Researcher: The target is a BMC domain protein: MYKIIFYIMIDGGIMAENYNGMAVGIFELDSLAACFVALDAASKAANVKIQNVERNRLGAGACVKMRGSVSDVTAAMDAALKVAEPLTKIFSHTIIASPAHDTEPAMYMTAGK

The starting minibinder is: QNYLSGPARELVVIAIVAMFNGFSAKRMKKLFDGSDEVKEIISILRELVAKGKASDPKYARKIERVIERMRKKFLEWEKNN

A model of the two together, with the target as the first chain:
Amino acid sequence: MYKIIFYIMIDGGIMAENYNGMAVGIFELDSLAACFVALDAASKAANVKIQNVERNRLGAGACVKMRGSVSDVTAAMDAALKVAEPLTKIFSHTIIASPAHDTEPAMYMTAGK
Amino acid sequence: QNYLSGPARELVVIAIVAMFNGFSAKRMKKLFDGSDEVKEIISILRELVAKGKASDPKYARKIERVIERMRKKFLEWEKNN
Repeated sequence: MYKIIFYIMIDGGIMAENYNGMAVGIFELDSLAACFVALDAASKAANVKIQNVERNRLGAGACVKMRGSVSDVTAAMDAALKVAEPLTKIFSHTIIASPAHDTEPAMYMTAGK
Repeated sequence: QNYLSGPARELVVIAIVAMFNGFSAKRMKKLFDGSDEVKEIISILRELVAKGKASDPKYARKIERVIERMRKKFLEWEKNN
């Protein structure tokens, strides 16, 4: 009976693929085929996970989201775009680092009267 | 250079799983590793790179037809496994 283990693995994939705090690299190409080739290069260049591949319904293109550390996503993006450039039009690309929440220095007030 | 060498088969399956949210990558790999469908996609991708036709909508439709066959096959397989 593997139902509980199966749910944990699927849930872990959906919920435990919690990308909270990880950088995201997003690129959109005018070719689904080029997205696969670019992802191959990206995955070989750095330790990133493929979060999403979404087809552009009106054309031949697709949009890809990769997750990892800022340095991993940056290296993966560089590799992906280098491979994609001679293959297809690159519509867009961006890297969004996860917000870092710095603890602000607190200015302590004098204790009450 | 060899953009589709090495683990290209595994990457194709993982990318397809990413297109269908909620599909298990492990189970997709179990069903499609070494499959004719994955080989067909890799062949199409290699042709596109070699001929510089990556933006040709014909090839996007070819890939999508194979992916849709894989989706249907996986859903049917899950009913029995």

How does it sit?

Modeller: Every structure and binding effect here is computed, not measured. The binder's first helix lies against target Leu32, Phe36, Leu39 and Val53, and its third covers target Ala33, Phe36 and Val37. Its fourth also reaches Phe36 and forms a salt bridge with target Arg55, while its loops hydrogen-bond to target Ser31, Lys44 and Thr88. Each round makes substitutions in the baseline, the best binder so far.

Researcher: Lys58, in helix 4, has no steady target contact. Is the binder worse after Lys58Glu?

Modeller: Yes, it is predicted to bind far worse, and no reliable pose emerges. The charge reversal may be unfavorable, but the contacts don't explain the loss.

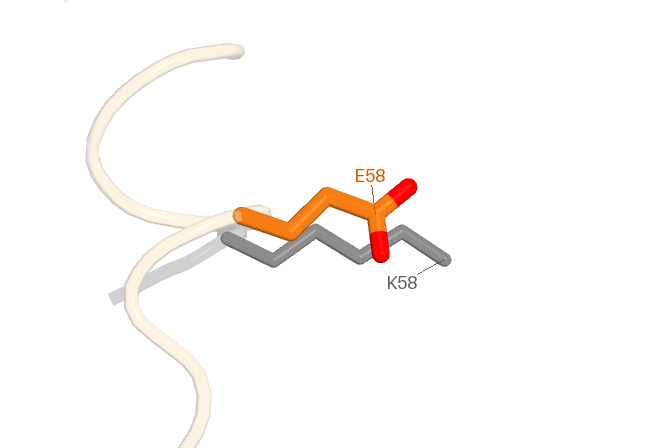
Lys58Glu is overlaid on the baseline pose, old side chain gray and new orange, with no target residue (blue in other close-ups) near enough to draw. The close-ups each come from a single predicted structure, whose polar contacts are dashed; a bond that most other predictions lack is treated as absent in the text.

Researcher: Val49, in helix 3, rests against target Val37. Does Val49Met weaken the interaction?

Modeller: Yes, the modelled interaction weakens. Methionine reaches target Leu87 as well as Val37, but the pose shifts and binder Glu64 loses its packing against target Arg55. The longer side chain may fit awkwardly.

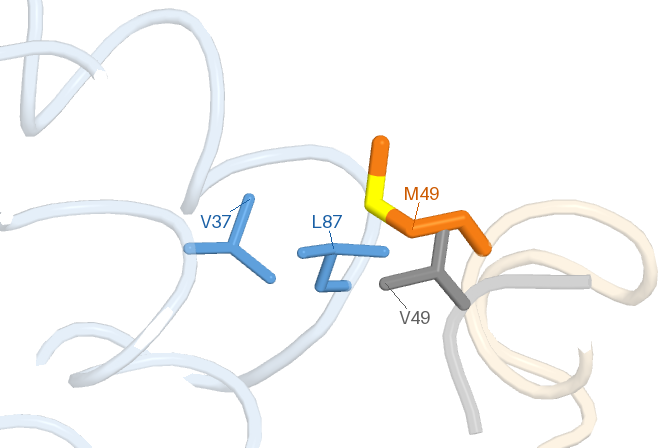
Val49Met is shown with target Val37 and Leu87.

Researcher: Loop residue Ser55 hydrogen-bonds to target Thr88. True or false: Ser55Val would boost affinity.

Modeller: False; predicted affinity falls sharply, and the binder cannot be placed with confidence. Valine lacks serine's hydroxyl, so it probably forfeits that bond.

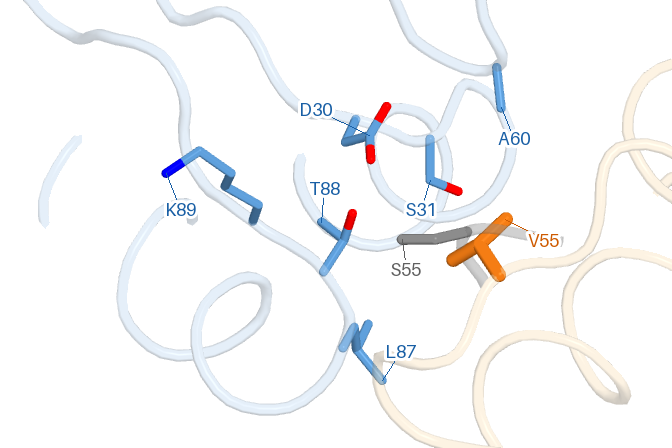
Ser55Val is overlaid on the baseline pose near target Asp30, Ser31 and Thr88.

Researcher: Arg9, in helix 1, makes no lasting target contact. Would you keep Arg9Ser or drop it?

Modeller: Keep it; predicted binding improves greatly, making this the baseline. Serine hydrogen-bonds to target Asp40 and Lys44, and the pose shifts, bringing binder Val12 onto target Leu39 and binder Met19 onto target Ile50. A small hydroxyl probably fits this charged pair better than a long, positive side chain.

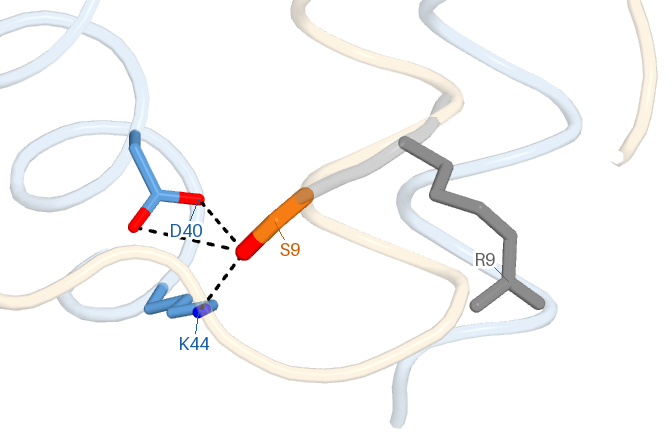
Arg9Ser is shown with target Asp40 and Lys44, the old binder overlaid on the new pose.

Researcher: Val13, in helix 1, touches target Phe36. Would Val13Ile bind less well than this baseline?

Modeller: No, it is expected to bind about as well. Isoleucine meets the same ring, and its extra carbon apparently adds little. Valine stays.

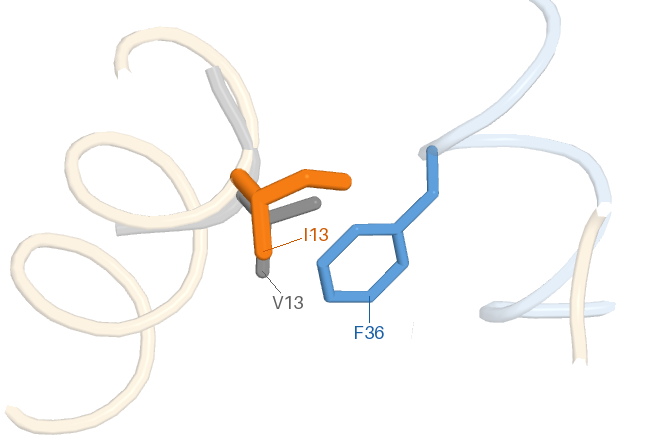
Val13Ile is shown beside target Phe36.

Researcher: Loop residue Ser5 has a backbone hydrogen bond to target Lys44, and Ile16, in helix 1, contacts target Phe36, Leu39 and Val53. Does Ser5Asn/Ile16Lys make the binder less sticky?

Modeller: Yes, far less sticky in the prediction, with no dependable pose. Burying lysine's charge in that hydrophobic patch is a plausible cause, though the two substitutions aren't separated.

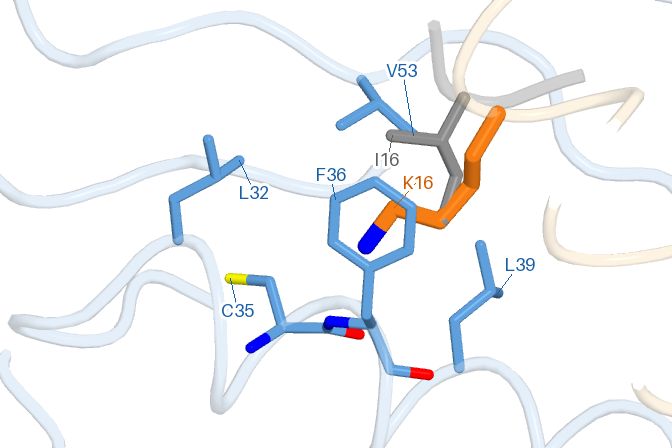
Ile16Lys is shown among target Leu32, Cys35, Phe36, Leu39 and Val53.

Researcher: Leu11, in helix 1, now lacks steady target contact. Loop residue Ala54 touches target Leu87 and has a backbone hydrogen bond to target Ser31. Is the binder worse after Leu11Trp/Ala54Ser?

Modeller: No, predicted binding is about the same, so neither is kept. The pose shifts, and tryptophan finds no stable partner. Ser54 bonds to the backbone of target Leu87 in place of Ser31, possibly an even trade.

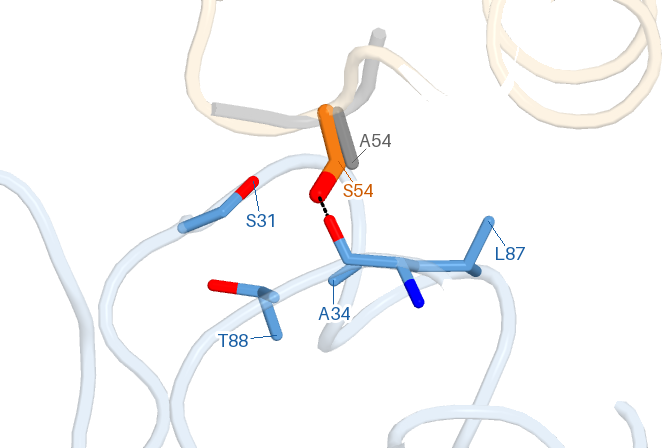
Ala54Ser is shown with target Ser31, Ala34, Leu87 and Thr88.

Researcher: Loop residue Leu4 lies against target Asp40. Does Leu4Asn weaken the interaction?

Modeller: Yes, the computed interaction is weaker. Asparagine only grazes target Lys44. The shifted pose gains some contacts, but binder Ser9 loses its bond to Lys44, and packing on target Leu39 and Phe36 thins. Leucine's nonpolar bulk may help seat this end.

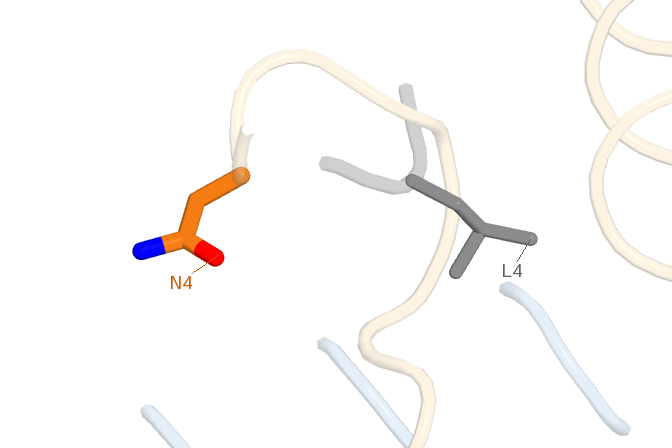
Leu4Asn is shown with the old binder overlaid on the new pose and no target residue near enough to draw.

Researcher: Back to Leu11, with no steady target partner. True or false: Leu11Gly would boost affinity.

Modeller: False; predicted affinity stays level, and leucine remains. The pose moves, but glycine makes no lasting contact either. Together with the tryptophan variant, that suggests this side chain contributes little.

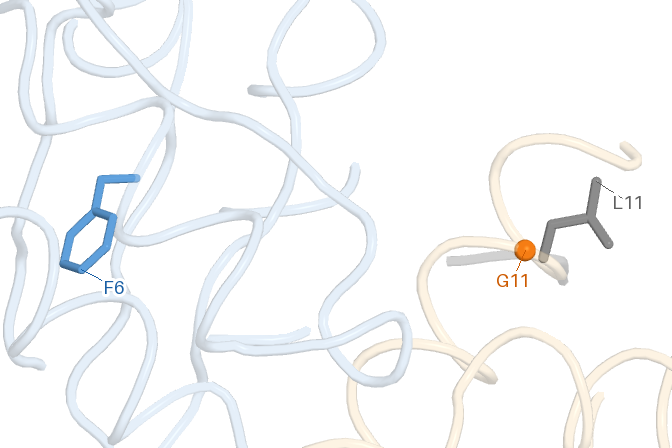
Leu11Gly is shown with target Phe6.

Researcher: Phe20, in helix 1, contacts target Leu32, Phe36, Val53 and Arg55. Would you keep Phe20Met or drop it?

Modeller: Keep it; modelled binding improves, and it becomes the baseline. Methionine touches the same residues, so the contacts alone don't explain the gain. Its flexible chain may settle there more easily than a rigid ring.

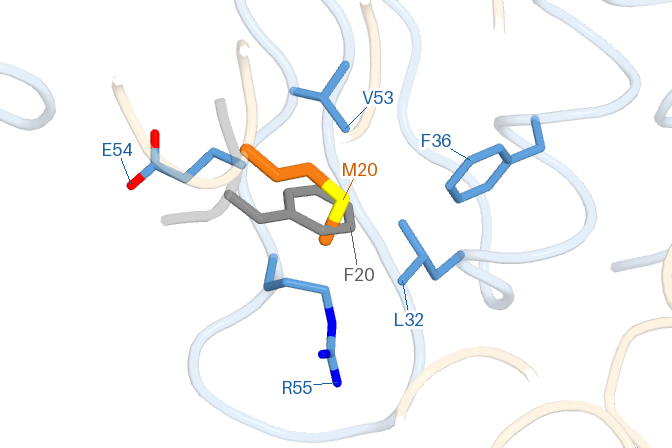
Phe20Met is shown with target Leu32, Phe36, Val53 and Arg55.

Researcher: Its neighbor Met19 leans on target Ile50. Would Met19Glu bind less well?

Modeller: No, about as well, by prediction. Glutamate still reaches Ile50, perhaps with its charge left in water. Methionine stays.

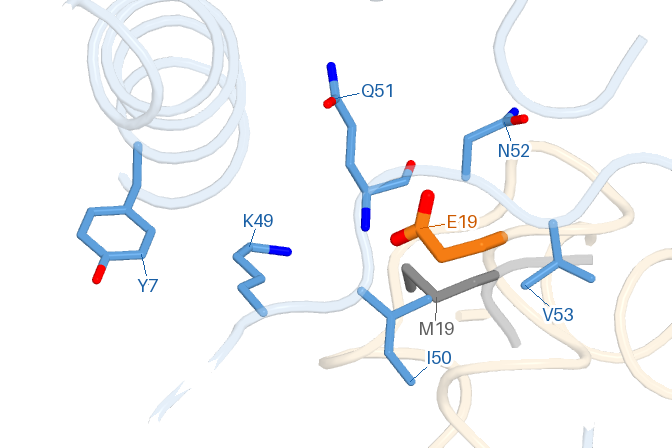
Met19Glu is shown near target Ile50, Gln51, Asn52 and Val53.

Researcher: Glu64, in helix 4, forms the salt bridge with target Arg55. Does Glu64Leu make the binder less sticky?

Modeller: No, it is predicted to be about equally sticky, so glutamate remains. Leucine nestles against target Leu32 and Arg55, which may offset the lost charge pairing.

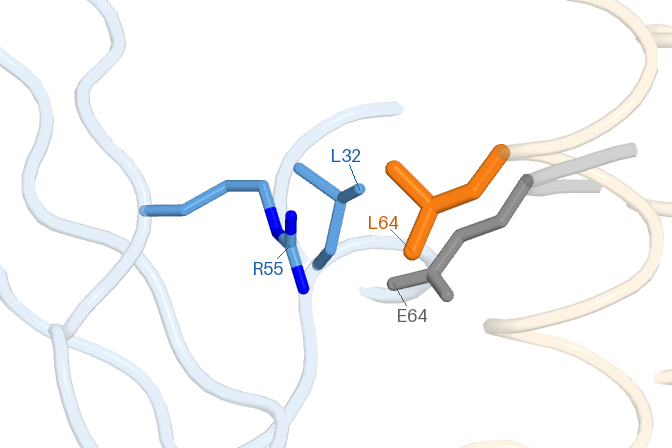
Glu64Leu is shown with target Leu32 and Arg55.

Researcher: Ile16 still sits against target Phe36, Leu39 and Val53. Is the binder worse after Ile16Trp?

Modeller: Yes, predicted binding is far worse. Tryptophan additionally reaches target Leu32, Cys35, Ala62 and Val64, but binder Met20 loses target Val53, and binder Ile41 loses target Phe36. The large ring probably crowds the patch: touching more need not mean fitting better.

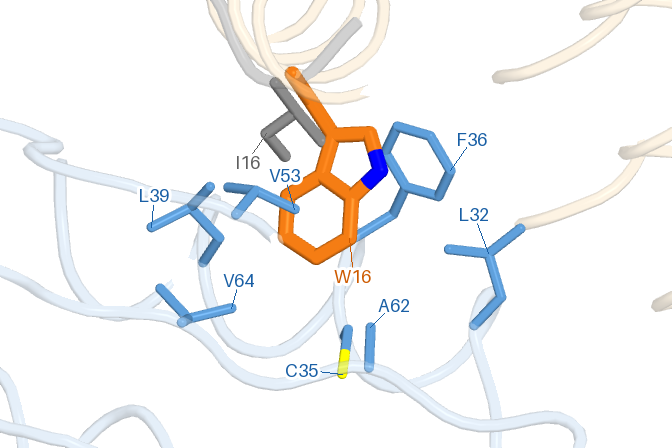
Ile16Trp is shown among target Leu32, Cys35, Phe36, Leu39, Val53, Ala62 and Val64.

Researcher: Ser5 retains its backbone bond to target Lys44. True or false: Ser5Asp would boost affinity.

Modeller: False; computed affinity holds level, and serine stays. Aspartate only brushes Lys44 despite their opposite charges, and the lost bond seems dispensable.

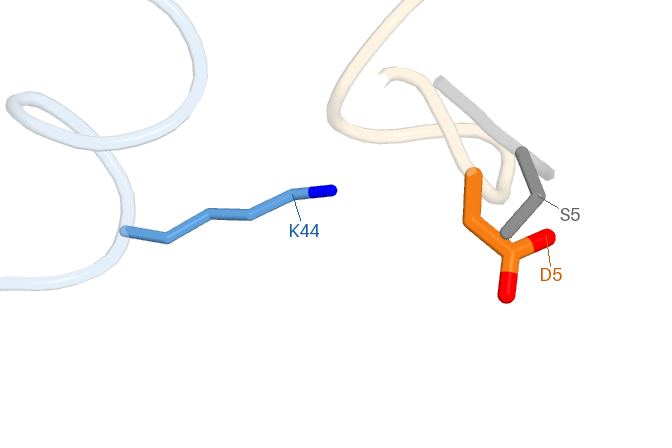
Ser5Asp is shown beside target Lys44.

Researcher: Ala15, in helix 1, grazes target Ile50, while Leu48, in helix 3, rests on target Leu87. Would you keep Ala15Lys/Leu48Ala or drop it?

Modeller: Keep it; predicted binding improves, and both enter the baseline. Lys15 only skims target Ile50, as Ala48 does target Ala33. Binder Pro57 and Ala60 now meet the target's Ala60, and binder Ile63 meets target Leu32, though some contacts with target Val37, Lys44 and Leu87 go. Helix 4 may sit more snugly, but neither substitution can be credited alone.

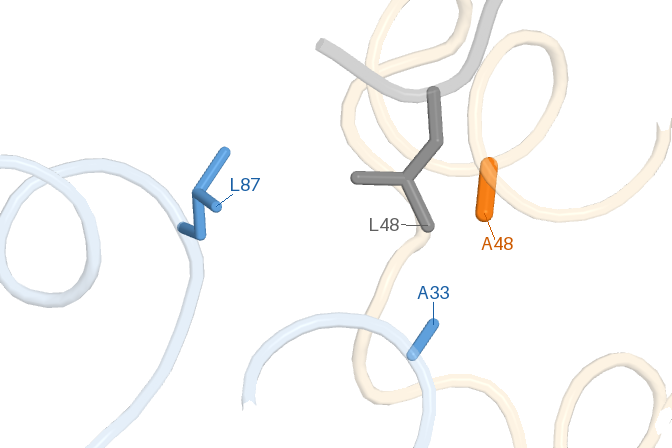
Leu48Ala is shown with target Ala33 and Leu87.

Researcher: Leu45, in helix 3, covers target Ala33 and Phe36. Would Leu45Tyr bind less well?

Modeller: No, it is expected to bind about as well, so leucine stays. Tyrosine keeps those contacts and adds target Val37, suggesting room for a ring but little benefit.

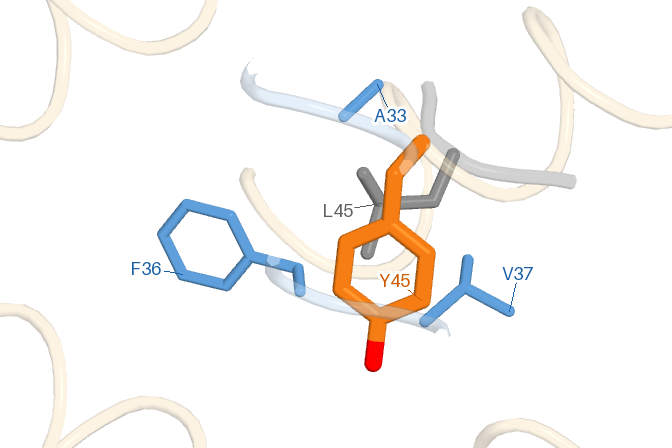
Leu45Tyr is shown with target Ala33, Phe36 and Val37.

Researcher: Which design is best overall?

Modeller: The one carrying Arg9Ser/Ala15Lys/Phe20Met/Leu48Ala. It has a confidently modelled interface and is predicted to bind far better than the start: QNYLSGPASELVVIKIVAMMNGFSAKRMKKLFDGSDEVKEIISILREAVAKGKASDPKYARKIERVIERMRKKFLEWEKNN

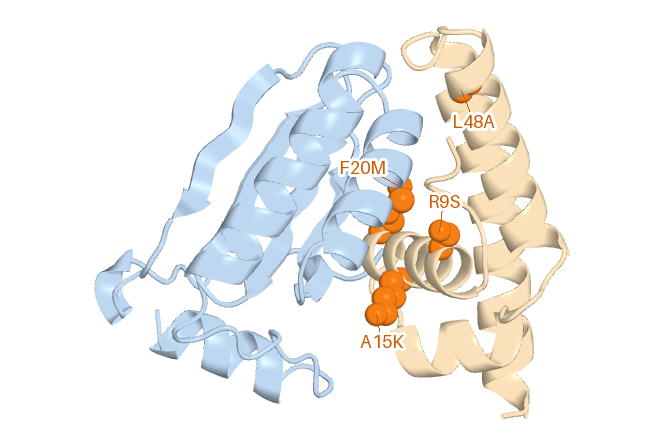
The final complex shows the target in pale blue and the binder in pale orange, with side chains that differ from the start as orange spheres.

Researcher: What does this target want from a binder?

Modeller: The predictions favor well-fitted hydrophobic side chains over target Leu32, Ala33, Phe36, Leu39 and Val53. Binder Ile16 and Met20 cover much of that patch, supported by Val12, Val13, Val17, Ile41, Leu45 and Ile63. Moderate size appears to suit it: isoleucine beats tryptophan at binder position 16, and methionine beats phenylalanine at 20.

Around the patch, they favor small hydrogen-bonding residues: binder Ser9 for target Asp40 and Lys44, and binder Ser55 for target Thr88 and the Asp30 backbone. The binder also fares better keeping Leu4, Val49 and Lys58, and taking Lys15 and Ala48 together. Its positions 5, 11, 13, 19, 45, 54 and 64 tolerate at least one alternative.

The predictions argue against a bulky ring, and probably a charge, at binder position 16, and against arginine at 9, valine at 55, glutamate at 58, asparagine at 4 and methionine at 49.